Minibinder mutations against an Adhaeribacter DUF2513 protein

The target was a DUF2513 domain-containing protein from Adhaeribacter, possibly a single domain of the full protein. The binding site lay mainly across its strands and neighbouring loops, and the binder was a helical miniprotein of 81 residues.

Target sequence: MTVKKLKLNDSNLDQLVDYLIRAGKFDYEKHGADMTILVQDNLLLTDMTAHLNILILKNEAGFILADVISGGGEDGLLDFSGLVDKDYAGITARLLYDYAQLYELVIEPVKAE

Starting binder sequence: MSPEEKRRFRRFIEEYAEILVDGLLEQEPLPDEEDDFDRFVDRISDESVTVEEIVRTYRKLLRRLFPPDDPRSERRRRLRQ

This is the structural model for those sequences.
Amino acid sequence: MTVKKLKLNDSNLDQLVDYLIRAGKFDYEKHGADMTILVQDNLLLTDMTAHLNILILKNEAGFILADVISGGGEDGLLDFSGLVDKDYAGITARLLYDYAQLYELVIEPVKAE
Amino acid sequence: MSPEEKRRFRRFIEEYAEILVDGLLEQEPLPDEEDDFDRFVDRISDESVTVEEIVRTYRKLLRRLFPPDDPRSERRRRLRQ
Repeated sequence: MTVKKLKLNDSNLDQLVDYLIRAGKFDYEKHGADMTILVQDNLLLTDMTAHLNILILKNEAGFILADVISGGGEDGLLDFSGLVDKDYAGITARLLYDYAQLYELVIEPVKAE
Repeated sequence: MSPEEKRRFRRFIEEYAEILVDGLLEQEPLPDEEDDFDRFVDRISDESVTVEEIVRTYRKLLRRLFPPDDPRSERRRRLRQ
């Protein structure tokens, strides 16, 4: 399972979430006052090579924290080794980088604990 | 799928679901969500349960945790069209 943690110097969570919903393909969503969870479920019973993505967004004082979590694999079964060439977490994280560029925000990786 | 591969898949799905439930509990704790997760884990822990049953049970859990009738979700779903 791959985890990418990003920080944006922004406090407008609703605007970011609206952007992500338009630009991405998320199957499930849950919205709170200061937190949003977006889920992309690409798990297919017949293929088993699909991937699962979670995006957790938290509005902190003066910044937004984004956790991008992905898992899945190839060879007709889910591959949990992390040796798959496709960077599904990176594809989702690119939406956040594109958003930061559009609104002239600073975005930076955060070290996972 | 081998029994070992099935156990790895079950663990992956369980860990994925746990991340979602932990996130939901952090946002606005509801007692039913933790119970829903515990029942989910119990149901998929049986070695006789098929991969298809694991996936079906997982998606049933997600529909309970992320109901489609949330007004904000419905509005944003229309924006995706």

The target's strands presented nonpolar side chains such as M35, I37, V39, L52, I54 and I56, along with Y28 and the charged K30, D41 and K58. Its loops added M1, L43, L45 and L77, and one of its helices added D14.

All structures and binding effects described here were computed, not measured. Each round mutated the running best, initially the starting binder, and was compared with it. Mutations always refer to binder positions.

1. R63P replaced an arginine in helix 3 that only grazed target Y28. Predicted binding was greatly reduced, and the mutation was dropped. The variant could not be placed reliably on the target. Proline lacks a backbone amide hydrogen and disrupts helices, so the likely cost was distortion of helix 3 rather than the loss of a marginal contact.

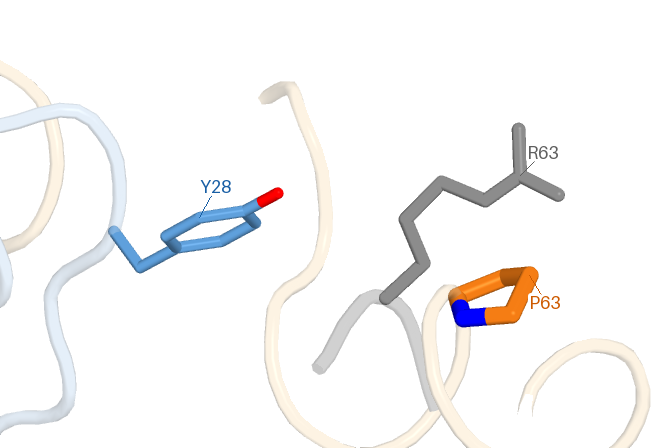
R63P beside target Y28, with the old side chain in gray, the new one in orange and target residues in blue. Throughout, dashed lines are the polar contacts of just the one model drawn; the text follows the consensus of the predictions, so the two can differ.

2. G23A added a methyl group in helix 1, where the glycine had made only faint contact with target M35 and I37. This improved predicted binding, and the variant became the running best. The alanine rested against target I37. It probably filled a small hydrophobic gap, and alanine also favors a helix more than glycine does.

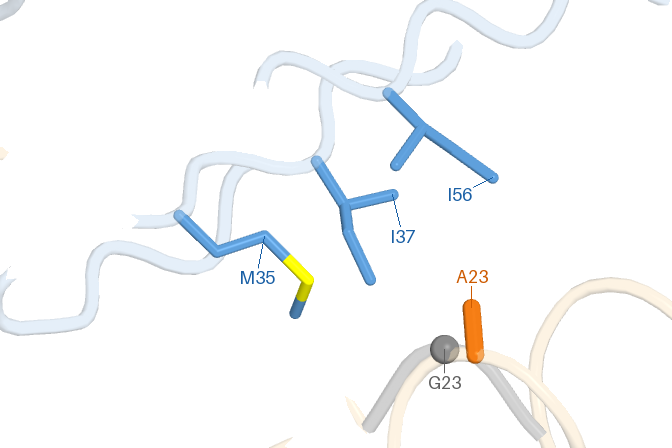
G23A with target M35, I37 and I56.

3. R59G removed a helix 3 arginine that formed a salt bridge with target D41 and a hydrogen bond to the backbone of target L43. Predicted binding was sharply reduced, so the arginine stayed. No dependable binding arrangement emerged. Glycine can make neither side-chain interaction and may also have loosened the helix.

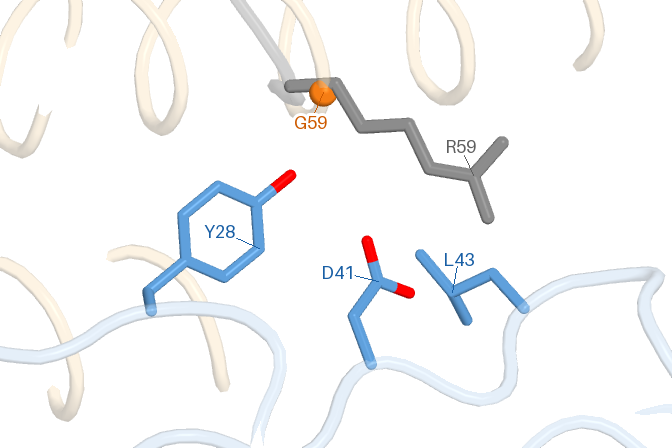
R59G with target Y28, D41 and L43.

4. Y16F and Q27L were made together in helix 1. The tyrosine had lain against target M1, L52, I54, S70 and G71, hydrogen bonding to the backbone of L52, S70 and G71, while the glutamine had touched target M35. Predicted binding was improved, and both mutations were kept. F16 retained target M1, L52 and I54 without the hydrogen bonds, and L27 spread across target K30, H31, G32, M35 and I37. Binder A23 also reached target I56, and binder E26 met target M35. Wider nonpolar contact at this end of the helix may explain the gain, but neither mutation was tested alone.

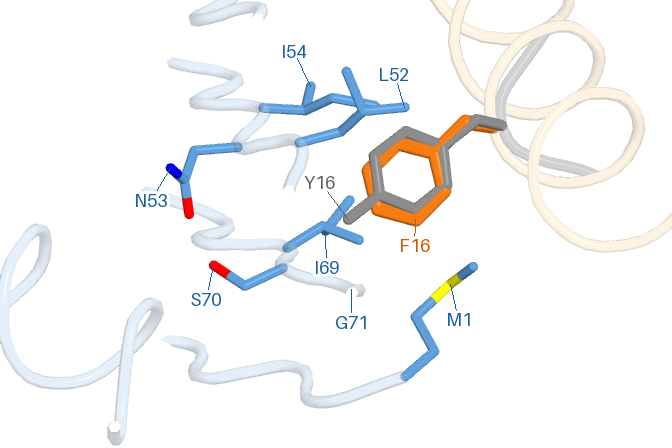
Y16F with target M1, L52, I54, S70 and G71.

5. D70E lengthened an acidic loop residue that brushed target K30 and H31. Predicted binding was essentially unchanged, and the running best stood. The glutamate made no lasting contact. Nearby, binder R72 gained a salt bridge to target D18, R75 approached the like-charged target K30, and R76 let go of target V17 and H31. These peripheral changes may have offset one another.

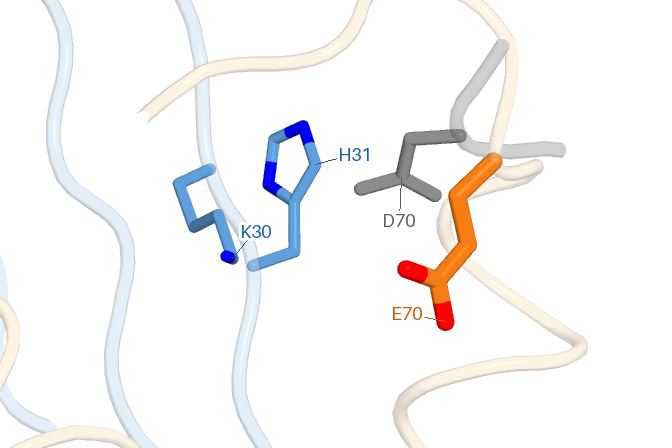
D70E with target K30 and H31.

6. F16H exchanged the ring lying against target M1, L52 and I54 for a smaller, more polar one. It left predicted binding about the same and was not adopted in this round. Histidine preserved those contacts and added target S70, suggesting that either flat ring could cover this patch.

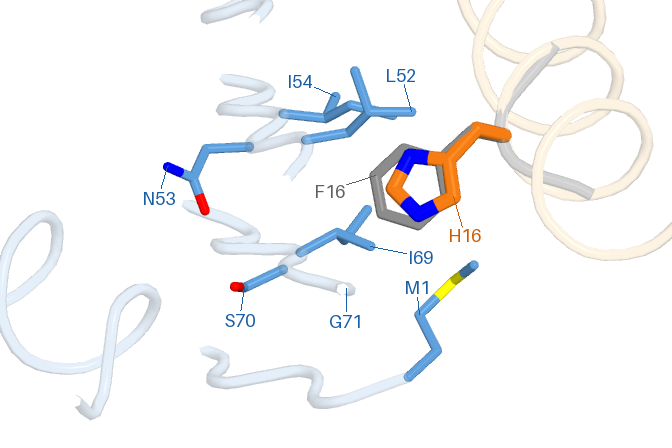
F16H with target M1, L52, I54 and S70.

7. F9V, V55W, F66W and P67Q were combined. F9 in helix 1 had touched target L77 and L78, and V55 in helix 3 had touched target L43 and L45. In the following loop, F66 had covered target Y28, E29, K30, I37 and V39, while P67 skimmed target K30. Predicted binding was much reduced, and the set was discarded. V9 retained only target L77, W55 met target Y28 instead, and W66 and Q67 had no consistent partners. Binder I13 and Y58 also lost target L43, and binder L20 lost target V39. The larger rings may have been too bulky for a close fit, though no single mutation could be blamed.

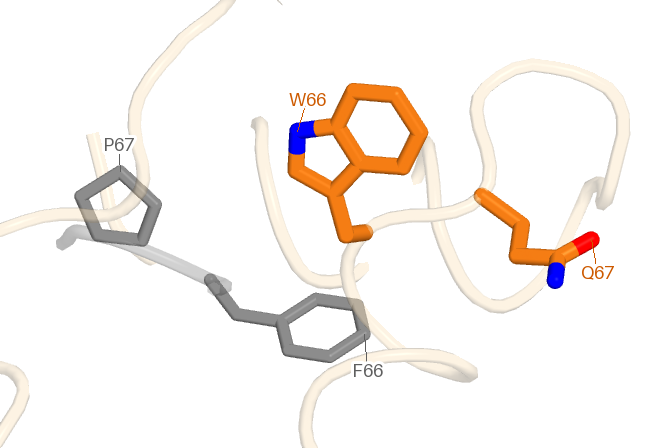
F66W and P67Q, shown without target residues.

8. E5Q, F16H, L62M and D70E were made together. E5 in helix 1 had touched target G76, F16 had covered target M1, L52 and I54, L62 in helix 3 had met target Y28, and D70 had brushed target K30 and H31. The combination improved predicted binding and became the running best. H16 and M62 kept their predecessors' partners, Q5 grazed target L77, and E70 had no stable contact. Binder F9 gained target L43, while binder R76 gained contact with target D14 and a hydrogen bond to T36, giving up V17 and its bond to H31. F16H and D70E had each been neutral alone, pointing to E5Q, L62M or a joint effect, but the contacts did not settle which.

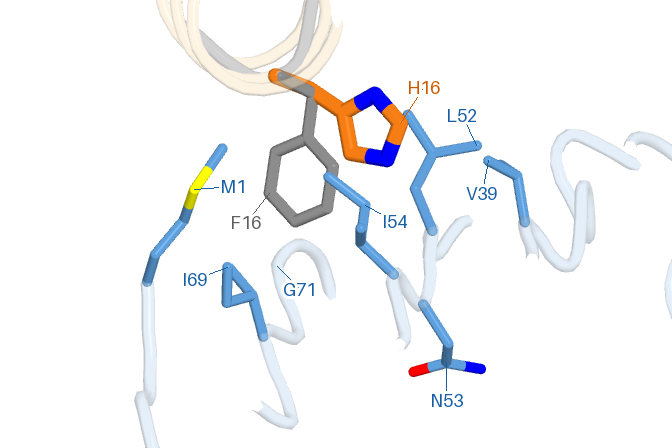
F16H with target M1, L52 and I54.

9. Q5I, F12Y, A23D and L27V all altered helix 1. Q5 had grazed target L77, and F12 had nestled among target L43, H51, L52, G71 and G72. A23 had met target I37 and I56, and L27 had covered target K30, H31, G32, M35 and I37. Predicted binding was greatly reduced, and none was kept. The modelled position of the binder became uncertain. Burying an aspartate against isoleucines was a plausible cause, but the added hydroxyl at 12, the shorter side chain at 27 or the change at 5 could have contributed.

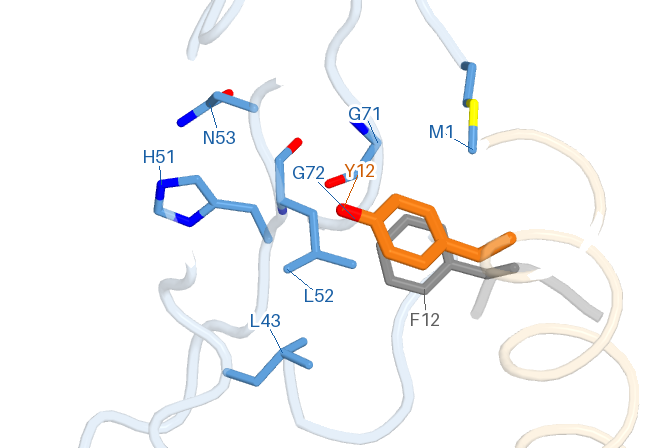
F12Y with target L43, H51, L52, G71 and G72.

10. L20V shortened a helix 1 side chain that rested on target V39 and I54. With predicted binding about unchanged, the leucine was retained. Valine reached only target I54, and binder H16 lost target M1, but binder M62 picked up target V39. That may have compensated for the smaller side chain.

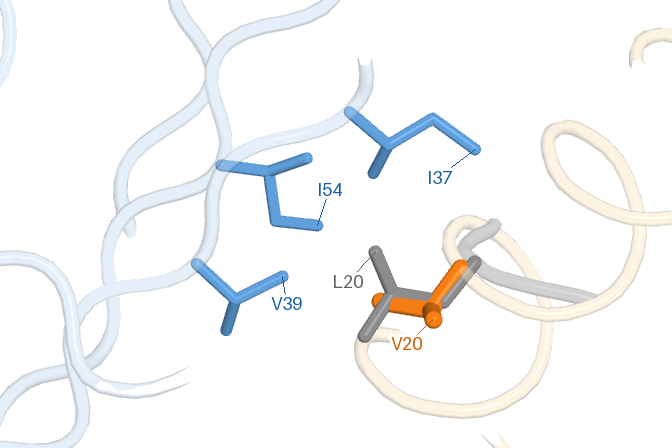
L20V with target I37, V39 and I54.

11. R72L and R75S removed positive charges from helix 4. R72 had lightly touched target H31, and R75 had no regular partner. Predicted binding was effectively unchanged, and the pair was not carried forward. Neither replacement engaged the target, consistent with both positions lying outside the main interface.

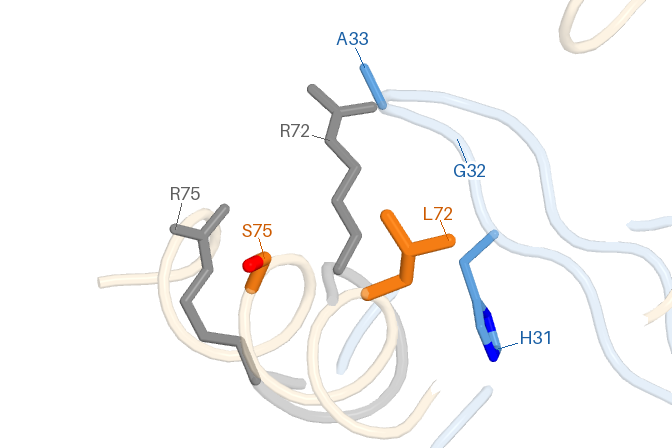
R72L and R75S with target H31, G32 and A33.

12. D36A in helix 2 and S73P in helix 4 changed residues with no persistent target contact. The running best stayed, as predicted binding was about the same. A36 remained out of contact, P73 met target H31 and G32, and binder E70 formed a salt bridge with target K30. Binder R76 lost target D14 and T36. Proline was perhaps tolerated here because it sat near the start of a peripheral helix.

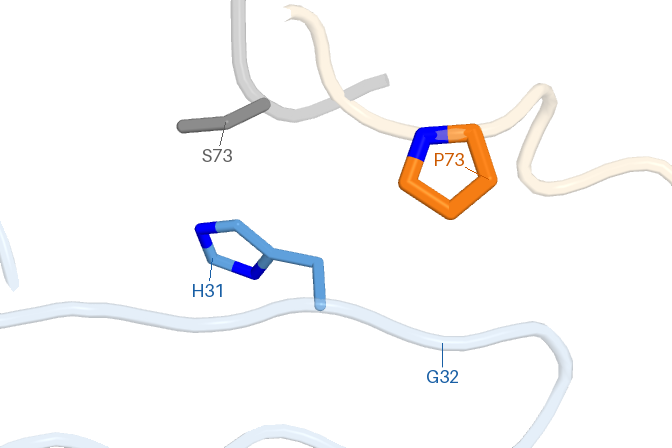
S73P with target H31 and G32.

13. F9V, L20F, E26L and E28R altered helix 1 and the loop after it. F9 had touched target L43, G76 and L77, and L20 had touched target V39 and I54. E26 had lain against target M35 and formed a salt bridge with target K58, while E28 had no regular partner. Predicted binding was strongly reduced, and all were rejected. No trustworthy complex was obtained. Less coverage at 9, crowding at 20 and the removal of acidic groups near target lysines were all possible causes that this round could not separate.

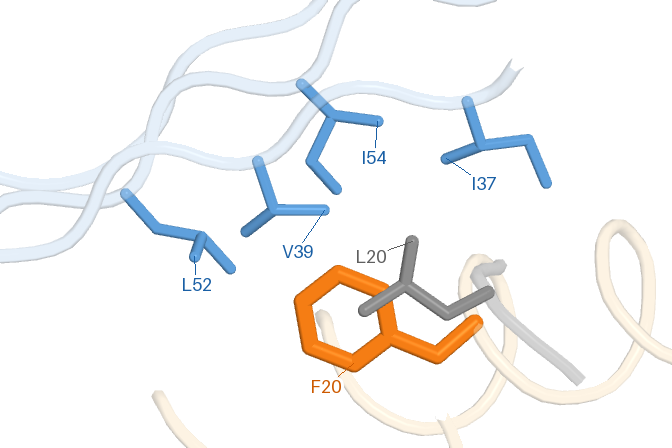
L20F with target I37, V39, L52 and I54.

14. A23L enlarged the helix 1 residue facing target I37 and I56. This reduced predicted binding, so alanine stayed. Leucine kept both partners and added target M35, and binder M62 gained target V39, but binder L27 lost target H31. Since alanine had also outperformed glycine, the space probably suited a methyl group, with anything as large as leucine displacing its neighbours.

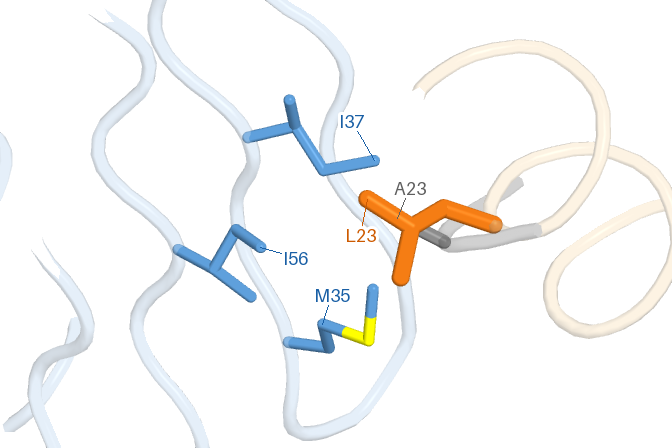
A23L with target M35, I37 and I56.

15. R76M replaced a helix 4 arginine that formed a salt bridge with target D14 and hydrogen bonds to target T36 and the backbone of target G32. Predicted binding was nearly unchanged, and the mutation was not kept. Methionine made no sustained contact. The arginine's bonds apparently added little, perhaps because water competes well for polar groups at an interface's edge.

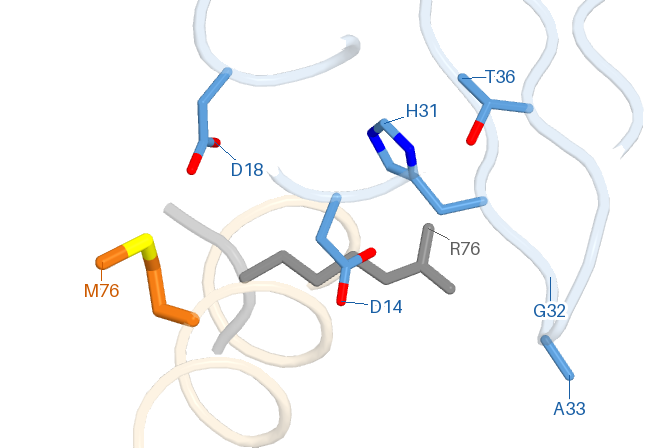
R76M with target D14, G32 and T36.

16. L20F was paired with E70N. The leucine had rested on target V39 and I54, and the loop glutamate had no steady partner. Predicted binding was greatly reduced, and the running best was retained. F20 touched the same residues, N70 stayed out of contact, and binder M62 gained target V39. However, binder F9 lost target L43, H16 lost target I54, and R76 lost its close fit against target D14. The ring may have propped helix 1 away from the strands, although L20F was never tested alone.

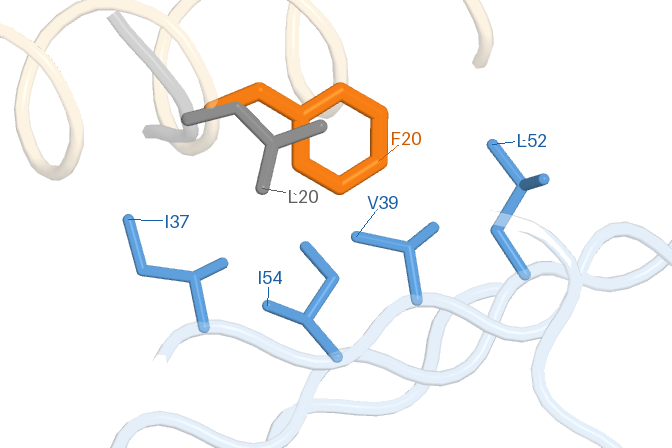
L20F with target I37, V39, L52 and I54.

17. E52R reversed the charge of a helix 3 residue lying against target L45. The result was greatly reduced predicted binding, and the glutamate stayed. Arginine made no lasting contact, and the binder shifted. Binder I13, L20 and L27 lost target L43, V39 and H31, respectively, while new contacts formed with target Y28 and K30. The glutamate or its charge may have helped set the binder's orientation, but its contact with a leucine did not explain so large an effect.

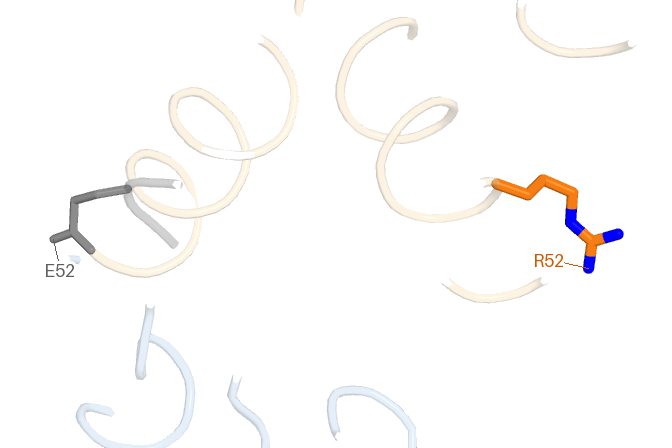
E52R, shown without target residues.

18. R72L was made alone, at the helix 4 position that lightly touched target H31. Predicted binding was again about unchanged, and the mutation was set aside. This time the leucine lay against target V17 and H31, and binder M62 gained target V39. Extra nonpolar contact at this edge seemed to be worth little.

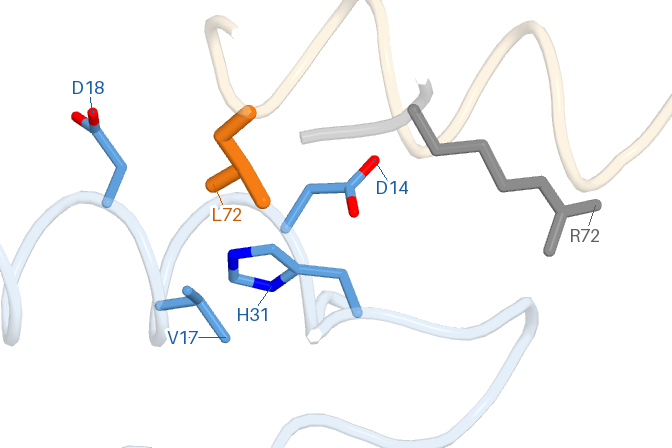
R72L with target D14, V17, D18 and H31.

19. Q5A and E70P changed a helix 1 residue that grazed target L77 and a loop residue without a regular partner. Predicted binding remained essentially unchanged, and neither was adopted. Neither new side chain held a target contact, and binder R76 lost target D14 and T36. As in rounds 12 and 15, those interactions appeared dispensable.

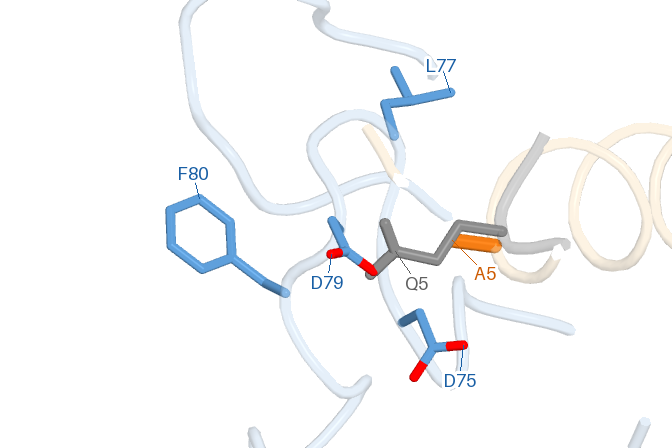
Q5A with target D75, L77, D79 and F80.

The best design overall came from round 8 and carried E5Q, Y16H, G23A, Q27L, L62M and D70E. Its predicted binding was greatly improved over the start, and its interface was modelled with confidence.

Final binder sequence: MSPEQKRRFRRFIEEHAEILVDALLELEPLPDEEDDFDRFVDRISDESVTVEEIVRTYRKLMRRLFPPDEPRSERRRRLRQ

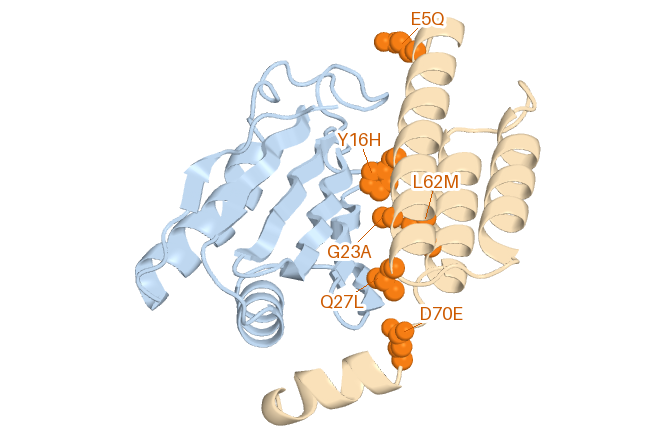
The final complex, with the target in pale blue, the binder in pale orange and side chains that differ from the start as orange spheres.

The predictions favored a closely fitted, mostly nonpolar face on binder helix 1. F9, F12 and I13 gathered around target L43, and position 16 accepted phenylalanine or histidine over target M1, L52 and I54. Position 20 took leucine or valine against target I54, while position 23 did best with alanine against target I37 and I56. Leucine at 27, introduced alongside Y16F, covered the region around target M35.

On helix 3, the predictions favored keeping R59, which paired with target D41 and the L43 backbone, and E52 beside target L45. Binder V55 and the loop residue F66 supplied further nonpolar contact, though their individual worth was not isolated. Binder positions 5, 70, 72, 73, 75 and 76 tolerated the changes tried in neutral rounds, and even the polar bonds of R76 were expendable.

The predictions argued against proline at binder position 63, glycine at 59, arginine at 52 and leucine at 23. Valine at 9, phenylalanine at 20, aspartate at 23 and tryptophan at 55 or 66 were also suspect, but appeared only in combinations. Overall, the modelled target favored side chains sized to its hydrophobic surface, held on intact helices and supported by an arginine at target D41.